# Changing a nanobody's interface with a fish SAM domain protein

The target was a SAM domain-containing protein from Clupeocephala, a large group of bony fishes, and the sequence used may be just one domain of it. Its binding site combined an extended segment near the N-terminus, a long C-terminal helix and a small neighbouring helical patch.

Target sequence: MLVLRPGEAFTVYHTSPTLSSLSKPVVLWTQQDVCKWLKKHCPHNYLTYVEAFSHHAITGRALLRLNGEKLERMGIVQETLRQEVLQQVLQLQVREEVRNLQLLSRSE

Starting nanobody (VHH) sequence: QLQLVESGGGLVQPGGSLRLSCAASGFTFSDYIMAWVRQPHGKGLEYIATIAQGGNIKYYSDSVKGRFTISRDNAKNTLYLQMNSLKPEDTAMYYCARLSRIEDGFKLYKGQGTQVTVSS

Folding the sequences together gives this model.
């Protein structure tokens, strides 16, 4: 059972026994994992996105830090295309946070 | 320096409502995904709800879905939790939380908490 004092921070590591039985954290995703995710969530414009993401070697670590400005610098300059993939990126980031928080509940 | 200050807790009867607030300072609030977690006495932390930076993406645990609403006001650096149809099992210390990723995991930052007690 994890008990935090007021104002404290604590660290949960991906290698803890509680975390090792779960699906692969996004932070550990390879470029291939990112491409599979793109194909699943953005199939209509997949070839455009995978070209930009592969050119910039986007792994899960990079995916978790992407925003609209970074996507534009990667060459996704059409607003509608950029907003499509950005919404999927933001949803992924939020779901990863939810998964991390649920792991805290299971660590007891 | 990072601070999260929860308020709005109290004693309510079953079926009642409360609105929790969390004042954030020491970081750019609008850049972060925020969450509510709770800790019943003598138990571990339980995930409640999460909200995206812009407030447009929300997730809830099954235990509170349909009864609780998470929201944020980025102009006021404030996170909210509207709790309706409260049950005795909702009794807990409620914390406003922010996660930060690290190389091998994550760190959780939370405030001091606000007590919610649901009892007849």
């Amino acid at each position: 059972m994890l008990v935090l004092r007021p104002g404290e921070a604590f660290t949960v590591y991906h290698t803890s026994p509680t975390l090792s039985s779960l699906s692969k954290p996004v932070v550990l995703w390879t470029q291939q994992d990112v491409c599979k995710w793109l194909k699943k969530h953005c199939p209509h414009n997949y070839l455009t996105y995978v070209e930009a993401f592969s050119h910039h070697a986007i792994t899960g670590r990079a995916l978790l830090r992407l925003n609209g400005e970074k996507l534009e610098r990667m060459g996704i300059v059409q607003e509608t295309l950029r907003q499509e993939v950005l919404q999927q990126v933001l949803q992924l980031q939020v779901r990863e946070e939810v998964r991390n928080l649920q792991l805290l509940s299971r660590s007891e | 320096q990072l601070q999260l200050v929860e308020s709005g807790g109290g004693l309510v009867q079953p079926g009642g409502s409360l609105r929790l607030s969390c004042a954030a300072s020491g970081f750019t609030f609008s850049d972060y995904i925020m969450a509510w977690v709770r800790q019943p006495h003598g138990k571990g932390l339980e995930y409640i709800a999460t909200i995206a930076q812009g407030g447009n993406i929300k997730y809830y645990s099954d235990s509170v879905k349909g009864r609780f609403t998470i929201s944020r006001d980025n102009a006021k650096n404030t996170l909210y939790l509207q709790m309706n149809s409260l049950k005795p099992e909702d009794t807990a210390m409620y914390y406003c939380a922010r996660l930060s990723r690290i190389e091998d995991g994550f760190k959780l930052y939370k405030g001091q908490g606000t007590q919610v007690t649901v009892s007849s």

Residues are numbered sequentially along each chain, without an antibody numbering scheme. At the start, the binder's third hypervariable loop, CDR3, paired backbone to backbone with target Phe10, Val12 and His14, while binder Ile33, Tyr47, Thr50, Ile57 and Tyr59 lay against the long helix.

All structures and binding outcomes described here were computed, not measured. In each round, a script applied one or two changes to the best design so far.

## Round 1: I33L and A52P

Predicted affinity fell sharply with I33L in CDR1 and A52P in CDR2. Binder Ile33 had rested on target Gln93, Val94 and Glu97, while Ala52 had grazed Val94. The variant could not be placed reliably. Leucine's different branching or proline's rigid backbone may have spoiled the fit against the helix.

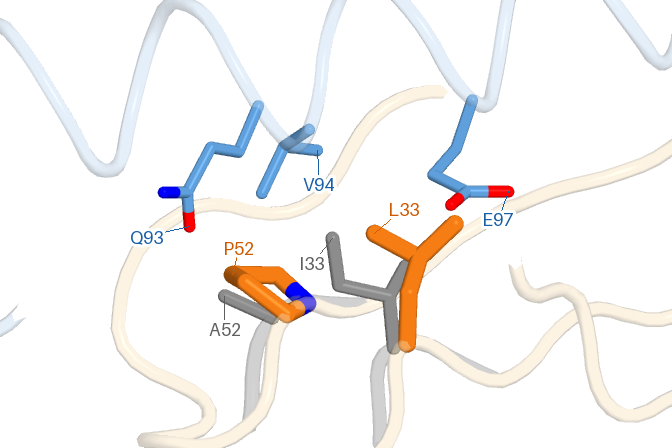
I33L and A52P are overlaid on the earlier pose, with old side chains in gray, new ones in orange and target Gln93, Val94 and Glu97 in blue. The close-ups each come from a single predicted structure, whose polar contacts are dashed; some don't hold up in repeat predictions, and the text doesn't count them.

## Round 2: K107L

With K107L in CDR3, predicted binding was reduced. The lysine had lain against target Phe10 and Thr11, and the leucine variant had no dependable binding geometry. Trading a flexible, charged side chain for a branched hydrocarbon did not help beside this strand.

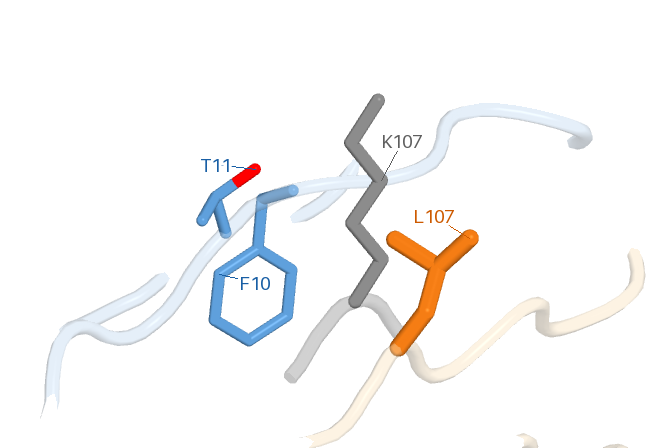
K107L is overlaid on the earlier pose beside target Phe10 and Thr11.

## Round 3: I57R

The CDR2 change I57R was predicted to be severely damaging. Isoleucine had covered target Leu90, Gln91 and Val94, a largely nonpolar patch of the helix. A charged arginine probably suited it poorly, although the modelled complex was too uncertain to show how.

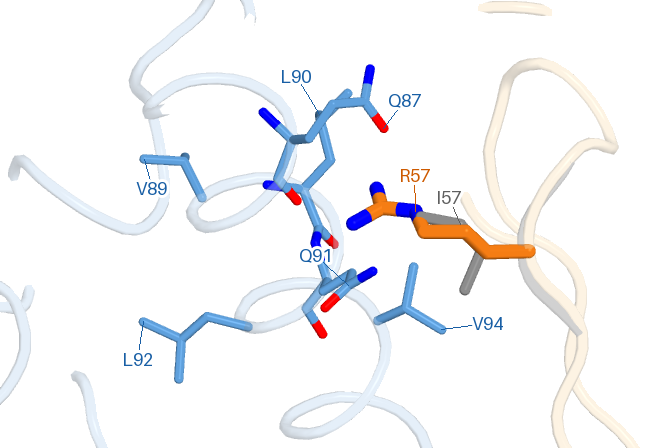
I57R is superimposed on the earlier pose near target Leu90, Gln91 and Val94.

## Round 4: N56S and L108I

Pairing N56S with L108I left predicted binding essentially unchanged, and neither was kept. Binder Asn56 had only brushed target Gln87, and serine made no consistent contact. In CDR3, Ile108 preserved leucine's backbone hydrogen bond to target Phe10 and its contact with Leu104, and also leaned on Phe10. Backbone pairing can often survive such a conservative swap.

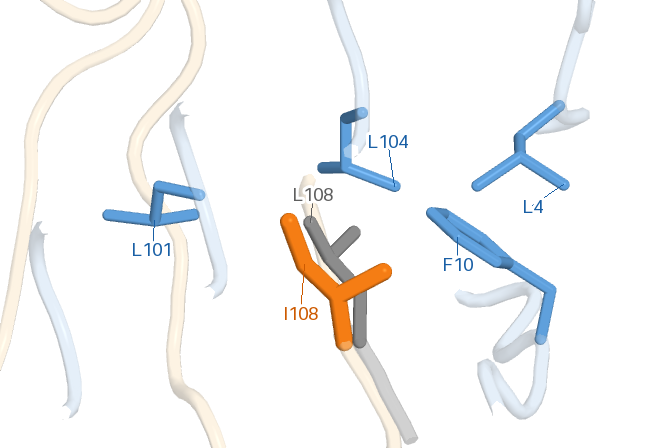
L108I is shown among target Leu4, Phe10, Leu101 and Leu104.

## Round 5: I33T and T50W

Together, I33T and T50W greatly decreased predicted affinity. Both original residues had touched target Val94, with binder Thr50 also meeting Val98. No trustworthy complex emerged. Threonine may have offered too little nonpolar surface at position 33, or tryptophan too much bulk at position 50.

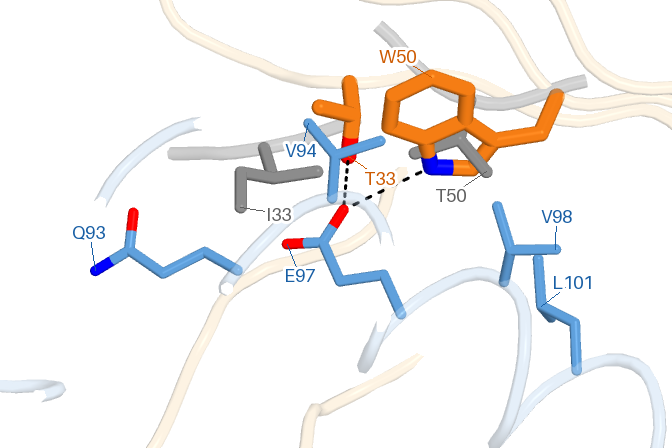
I33T and T50W appear with target Gln93, Val94, Glu97, Val98 and Leu101.

## Round 6: I57F and I102A

I57F with I102A was predicted to be tolerated, with no clear gain, so the starting design stayed. Binder Phe57 held target Leu90 and Gln91 but not Val94, and position 102 remained marginal to target Thr11. Gains elsewhere, including a hydrogen bond from binder Asn56 to target Gln87, may have balanced lost packing on target Leu104.

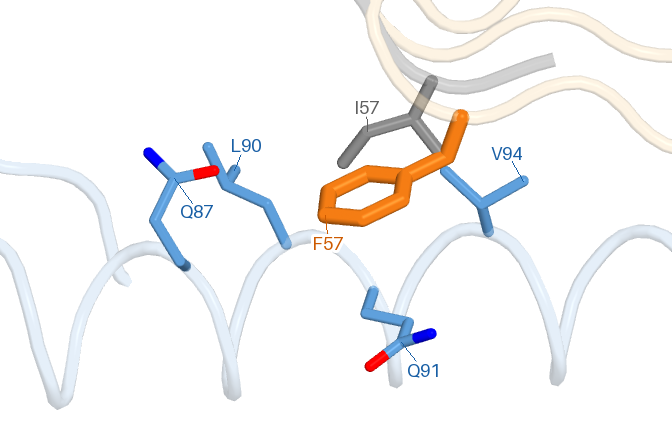
I57F is shown beside target Gln87, Leu90, Gln91 and Val94.

## Round 7: K107F and L108I

With K107F and L108I, predicted affinity rose, and this became the best design so far. Binder Phe107 touched target Thr11 but not Phe10, while Ile108 rested on Phe10 without the earlier backbone bond or Leu104 contact. Binder Ile102 now met target Gln93, Glu96 and Glu97, although hydrogen bonds to target Leu2 and Ser105 disappeared. The loop may have settled closer to the helix, but neither change was tested alone.

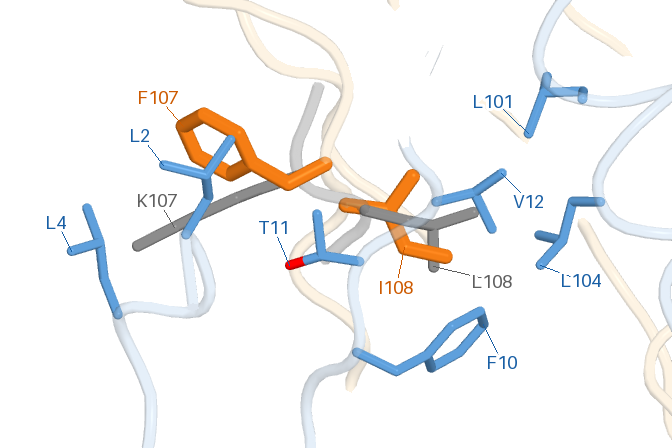
K107F and L108I appear with target Leu4, Phe10, Thr11 and Leu104.

## Round 8: F106L

Predicted affinity decreased when F106L was applied to the new design. The ring had bridged target Val12 and His14 on one side and Asn100 and Leu101 on the other. Leucine bonded to the Val12 backbone, but packed only against the helix. The smaller side chain probably filled the gap between the two surfaces less well.

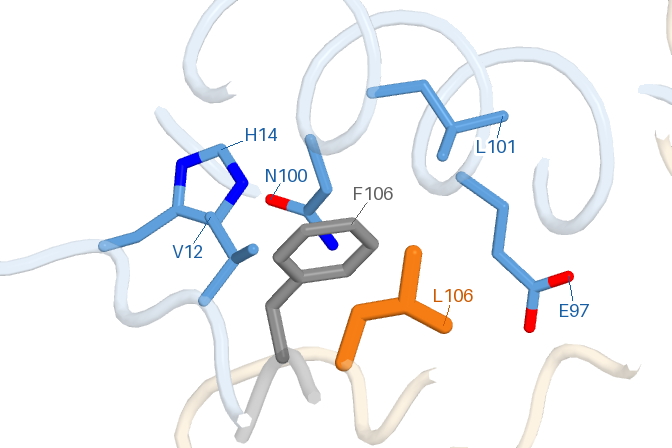
F106L is shown with target Val12, His14, Glu97, Asn100 and Leu101.

## Round 9: F106V and I108D

Combining F106V with I108D reduced predicted binding drastically. No credible arrangement replaced the one in which binder Phe106 bridged strand and helix and Ile108 touched target Phe10. Valine may have been too short, and burying aspartate's charge beside a phenyl ring would be costly.

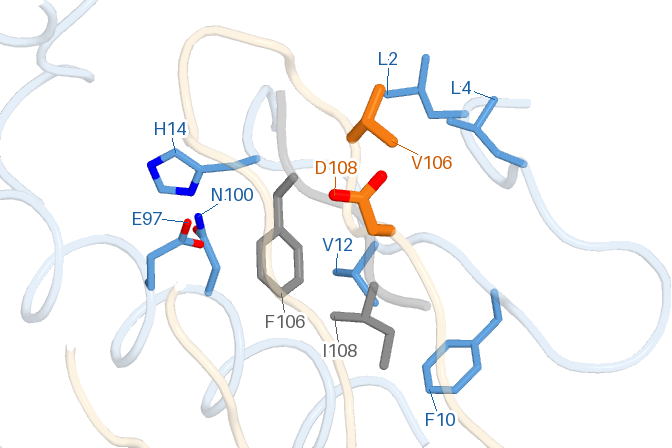
F106V and I108D are overlaid on the earlier pose near target Phe10, Val12, His14 and Asn100.

## Round 10: N56V and S100K

After N56V and S100K, predicted affinity fell steeply. Binder Asn56 had only skimmed target Gln87 and Leu90, as had binder Ser100 with target Glu97. Such light contacts did not explain the loss, and the variant's placement was uncertain.

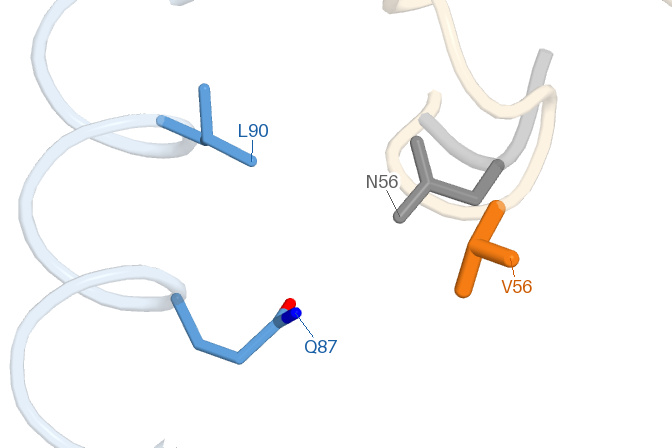
N56V is shown beside target Gln87 and Leu90.

## Round 11: F107T

F107T was predicted to be highly damaging. Threonine replaced the ring's packing on target Thr11 with a hydrogen bond, while binder Ile102 lost its hold on target Gln93, Glu96 and Glu97. The new bond, and regained contacts with target Arg61, Leu64 and Ser105, apparently could not compensate.

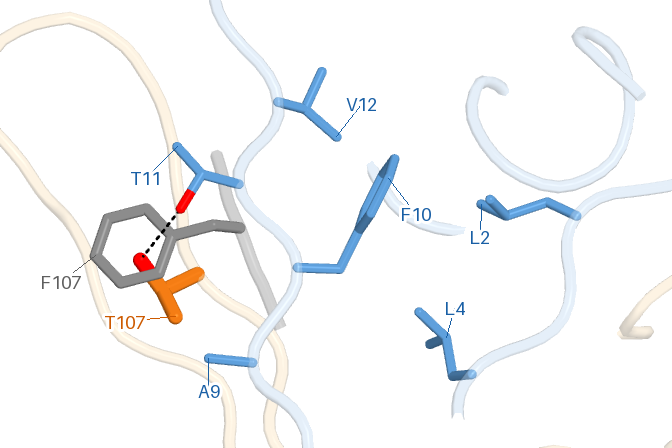
F107T appears with target Ala9, Phe10, Thr11 and Val12.

## Round 12: L99V and F107H

Predicted binding was greatly reduced by L99V with F107H. Binder Leu99 had reached target Glu97 and Leu101, and binder Phe107 had met target Thr11. The variant lacked a reliable pose, leaving either valine's shorter reach or histidine's polarity as a possible cause.

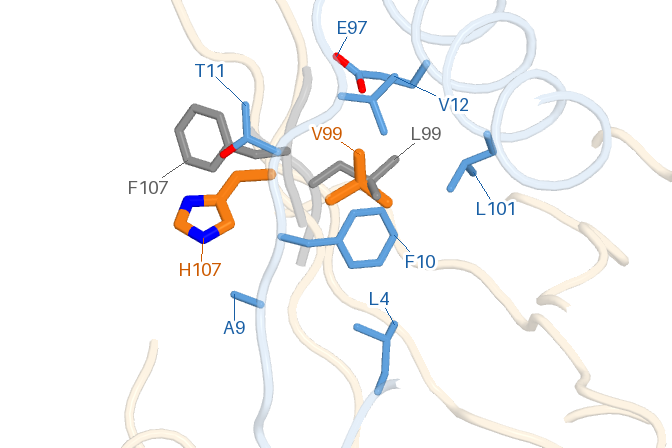
L99V and F107H are shown with target Phe10, Thr11, Glu97 and Leu101.

## Round 13: F107H

On its own, F107H also sharply decreased predicted affinity. Again no convincing complex formed, suggesting that histidine's smaller, polar ring could not replace phenylalanine against target Thr11. This change was enough to account for the previous round, so the effect of L99V remained unknown.

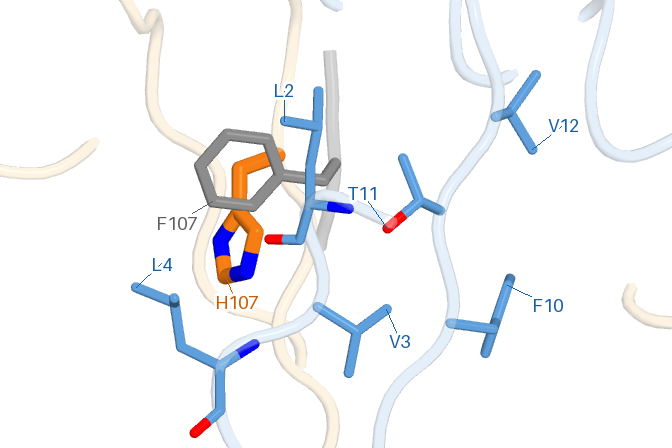
F107H is superimposed on the earlier pose near target Phe10, Thr11 and Val12.

## Round 14: R101F

The CDR3 change R101F increased predicted affinity and was carried forward. Arginine had formed a salt bridge with target Glu97 at the start, but hardly reached it in the best design so far. Phenylalanine nestled against target Leu64, Gln93, Glu96 and Glu97, partly taking over from binder Ile102, and binder Gln53 gained a hydrogen bond to target Gln93.

Glutamate and glutamine have hydrocarbon stems beneath their polar tips. Together with a leucine, these probably gave the ring a suitable surface despite the nearby negative charge.

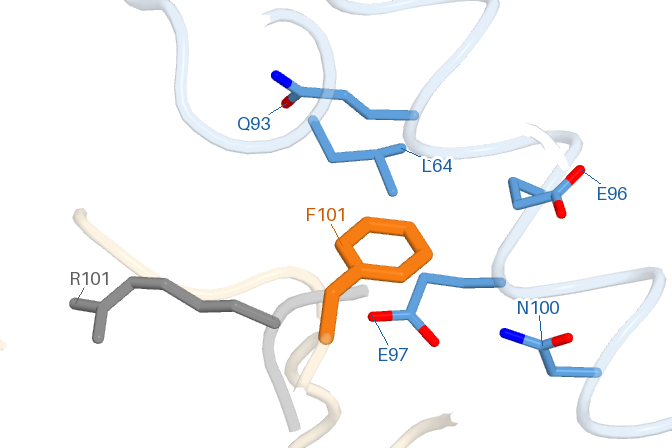
R101F is shown among target Leu64, Gln93, Glu96, Glu97 and Asn100.

## Round 15: I57F and F107K

I57F together with F107K was predicted to be advantageous, and both were kept. Binder Phe57 spread over target Gln87, Leu90 and Gln91, leaving Val94, where binder Ala52 now packed. The restored Lys107 touched target Ala9, whereas phenylalanine had by then touched both Ala9 and Phe10. I57F had been part of a neutral pair in round 6, so any benefit from it may have depended on the surrounding sequence.

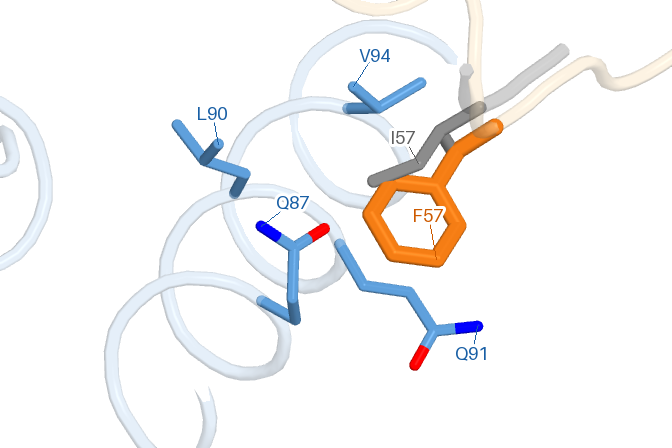
I57F appears with target Gln87, Leu90, Gln91 and Val94.

## Round 16: F101R and F106Y

With F101R and F106Y, predicted affinity fell a long way. Binder Arg101 kept target Leu64 and formed a salt bridge with Glu97, but gave up Gln93 and Glu96. Binder Tyr106 retained phenylalanine's contacts with target Val12 and Asn100. Round 14 pointed to the lost ring at position 101 as a likely contributor, though tyrosine's hydroxyl may also have carried a cost.

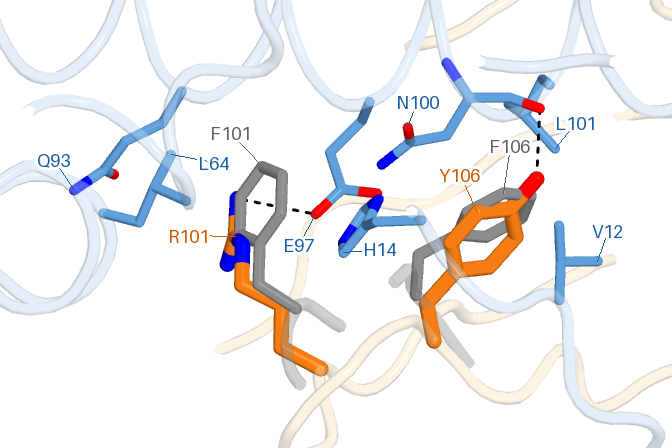
F101R and F106Y are shown with target Val12, Leu64, Gln93, Glu97 and Asn100.

## Round 17: G105Y and Y109F

The pair G105Y and Y109F was predicted to be very damaging. Binder Gly105 had sat lightly beside target Val12, Tyr13 and His14, and binder Tyr109 against target Gly7 and Ala9. The variant's contacts could not be assigned with confidence. The loop may have needed glycine's small size and backbone freedom, or the hydroxyl at position 109.

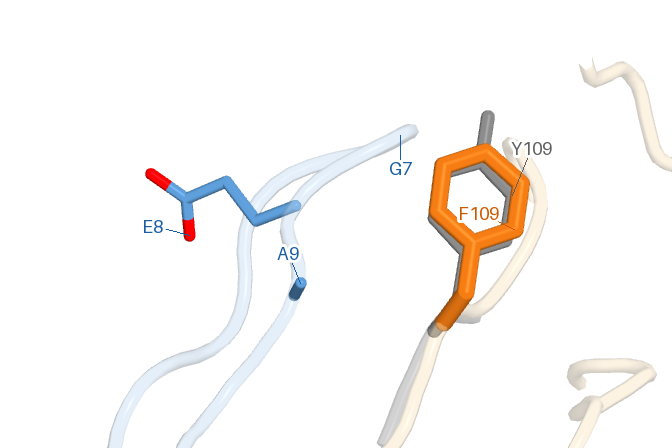
Y109F is shown beside target Gly7, Glu8 and Ala9.

## Round 18: T50N and Y59A

T50N and Y59A strongly reduced predicted binding. Binder position 50 exchanged packing on target Val98 for a hydrogen bond to the Val94 backbone. Binder Tyr59 had bonded to target Gln91 and covered Val94, Arg95 and Val98, a surface alanine scarcely reached. Uncovering this stretch of helix was the likely cause, with each change's share unresolved.

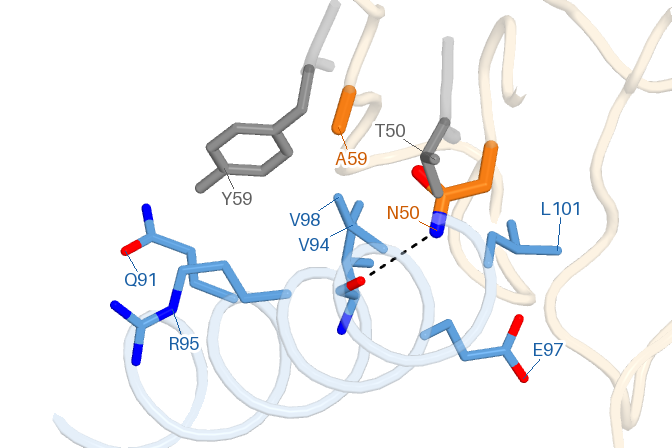
T50N and Y59A appear with target Gln91, Val94, Arg95 and Val98.

## The final design

The best design overall came from round 15, and its predicted binding was much improved over the start. It carried I57F, R101F and L108I, with position 107 back at lysine. Its interface was modelled with confidence, though real binding remained untested.

Final sequence: QLQLVESGGGLVQPGGSLRLSCAASGFTFSDYIMAWVRQPHGKGLEYIATIAQGGNFKYYSDSVKGRFTISRDNAKNTLYLQMNSLKPEDTAMYYCARLSFIEDGFKIYKGQGTQVTVSS

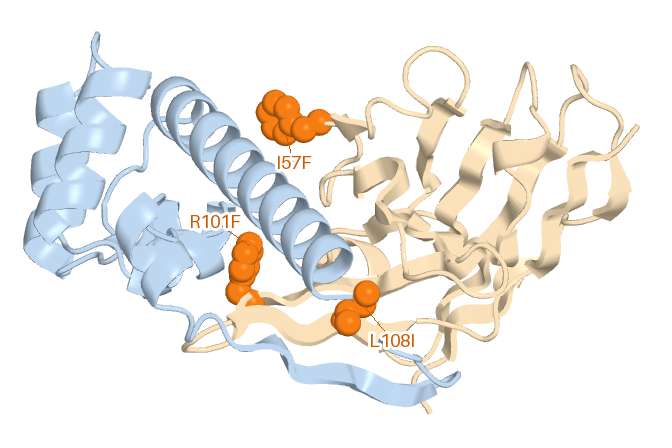
The whole final complex shows the target in pale blue, the binder in pale orange and side chains differing from the start as orange spheres.

## What this target wants from a binder

Along the target's long helix, the predictions favored broad nonpolar coverage. The clearest case was binder Phe101, which outperformed arginine against target Leu64, Gln93, Glu96 and Glu97. Binder position 57 suited phenylalanine or isoleucine near target Leu90, but not arginine. Binder Ile33, Tyr47, Thr50, Ala52, Tyr59 and Leu99 completed this face, although none was changed alone.

Along the target's N-terminal segment, the favored design paired its backbone at Asp104, Phe106, Ile108 and Lys110 with target His14, Val12, Phe10 and Gly7. Binder position 106 did best with phenylalanine, and 108 accepted leucine or isoleucine. Position 107 followed no simple polarity rule: lysine and phenylalanine both appeared in improved designs, while leucine, threonine and histidine reduced predicted binding.

The predictions argued against shrinking the aromatic contacts, and against combinations that put bulk or charge at the binder's small residues 50, 100 and 105, proline at 52 or aspartate at 108. Variants that traded established packing for a new hydrogen bond or salt bridge at the changed residue repeatedly had lower predicted affinity.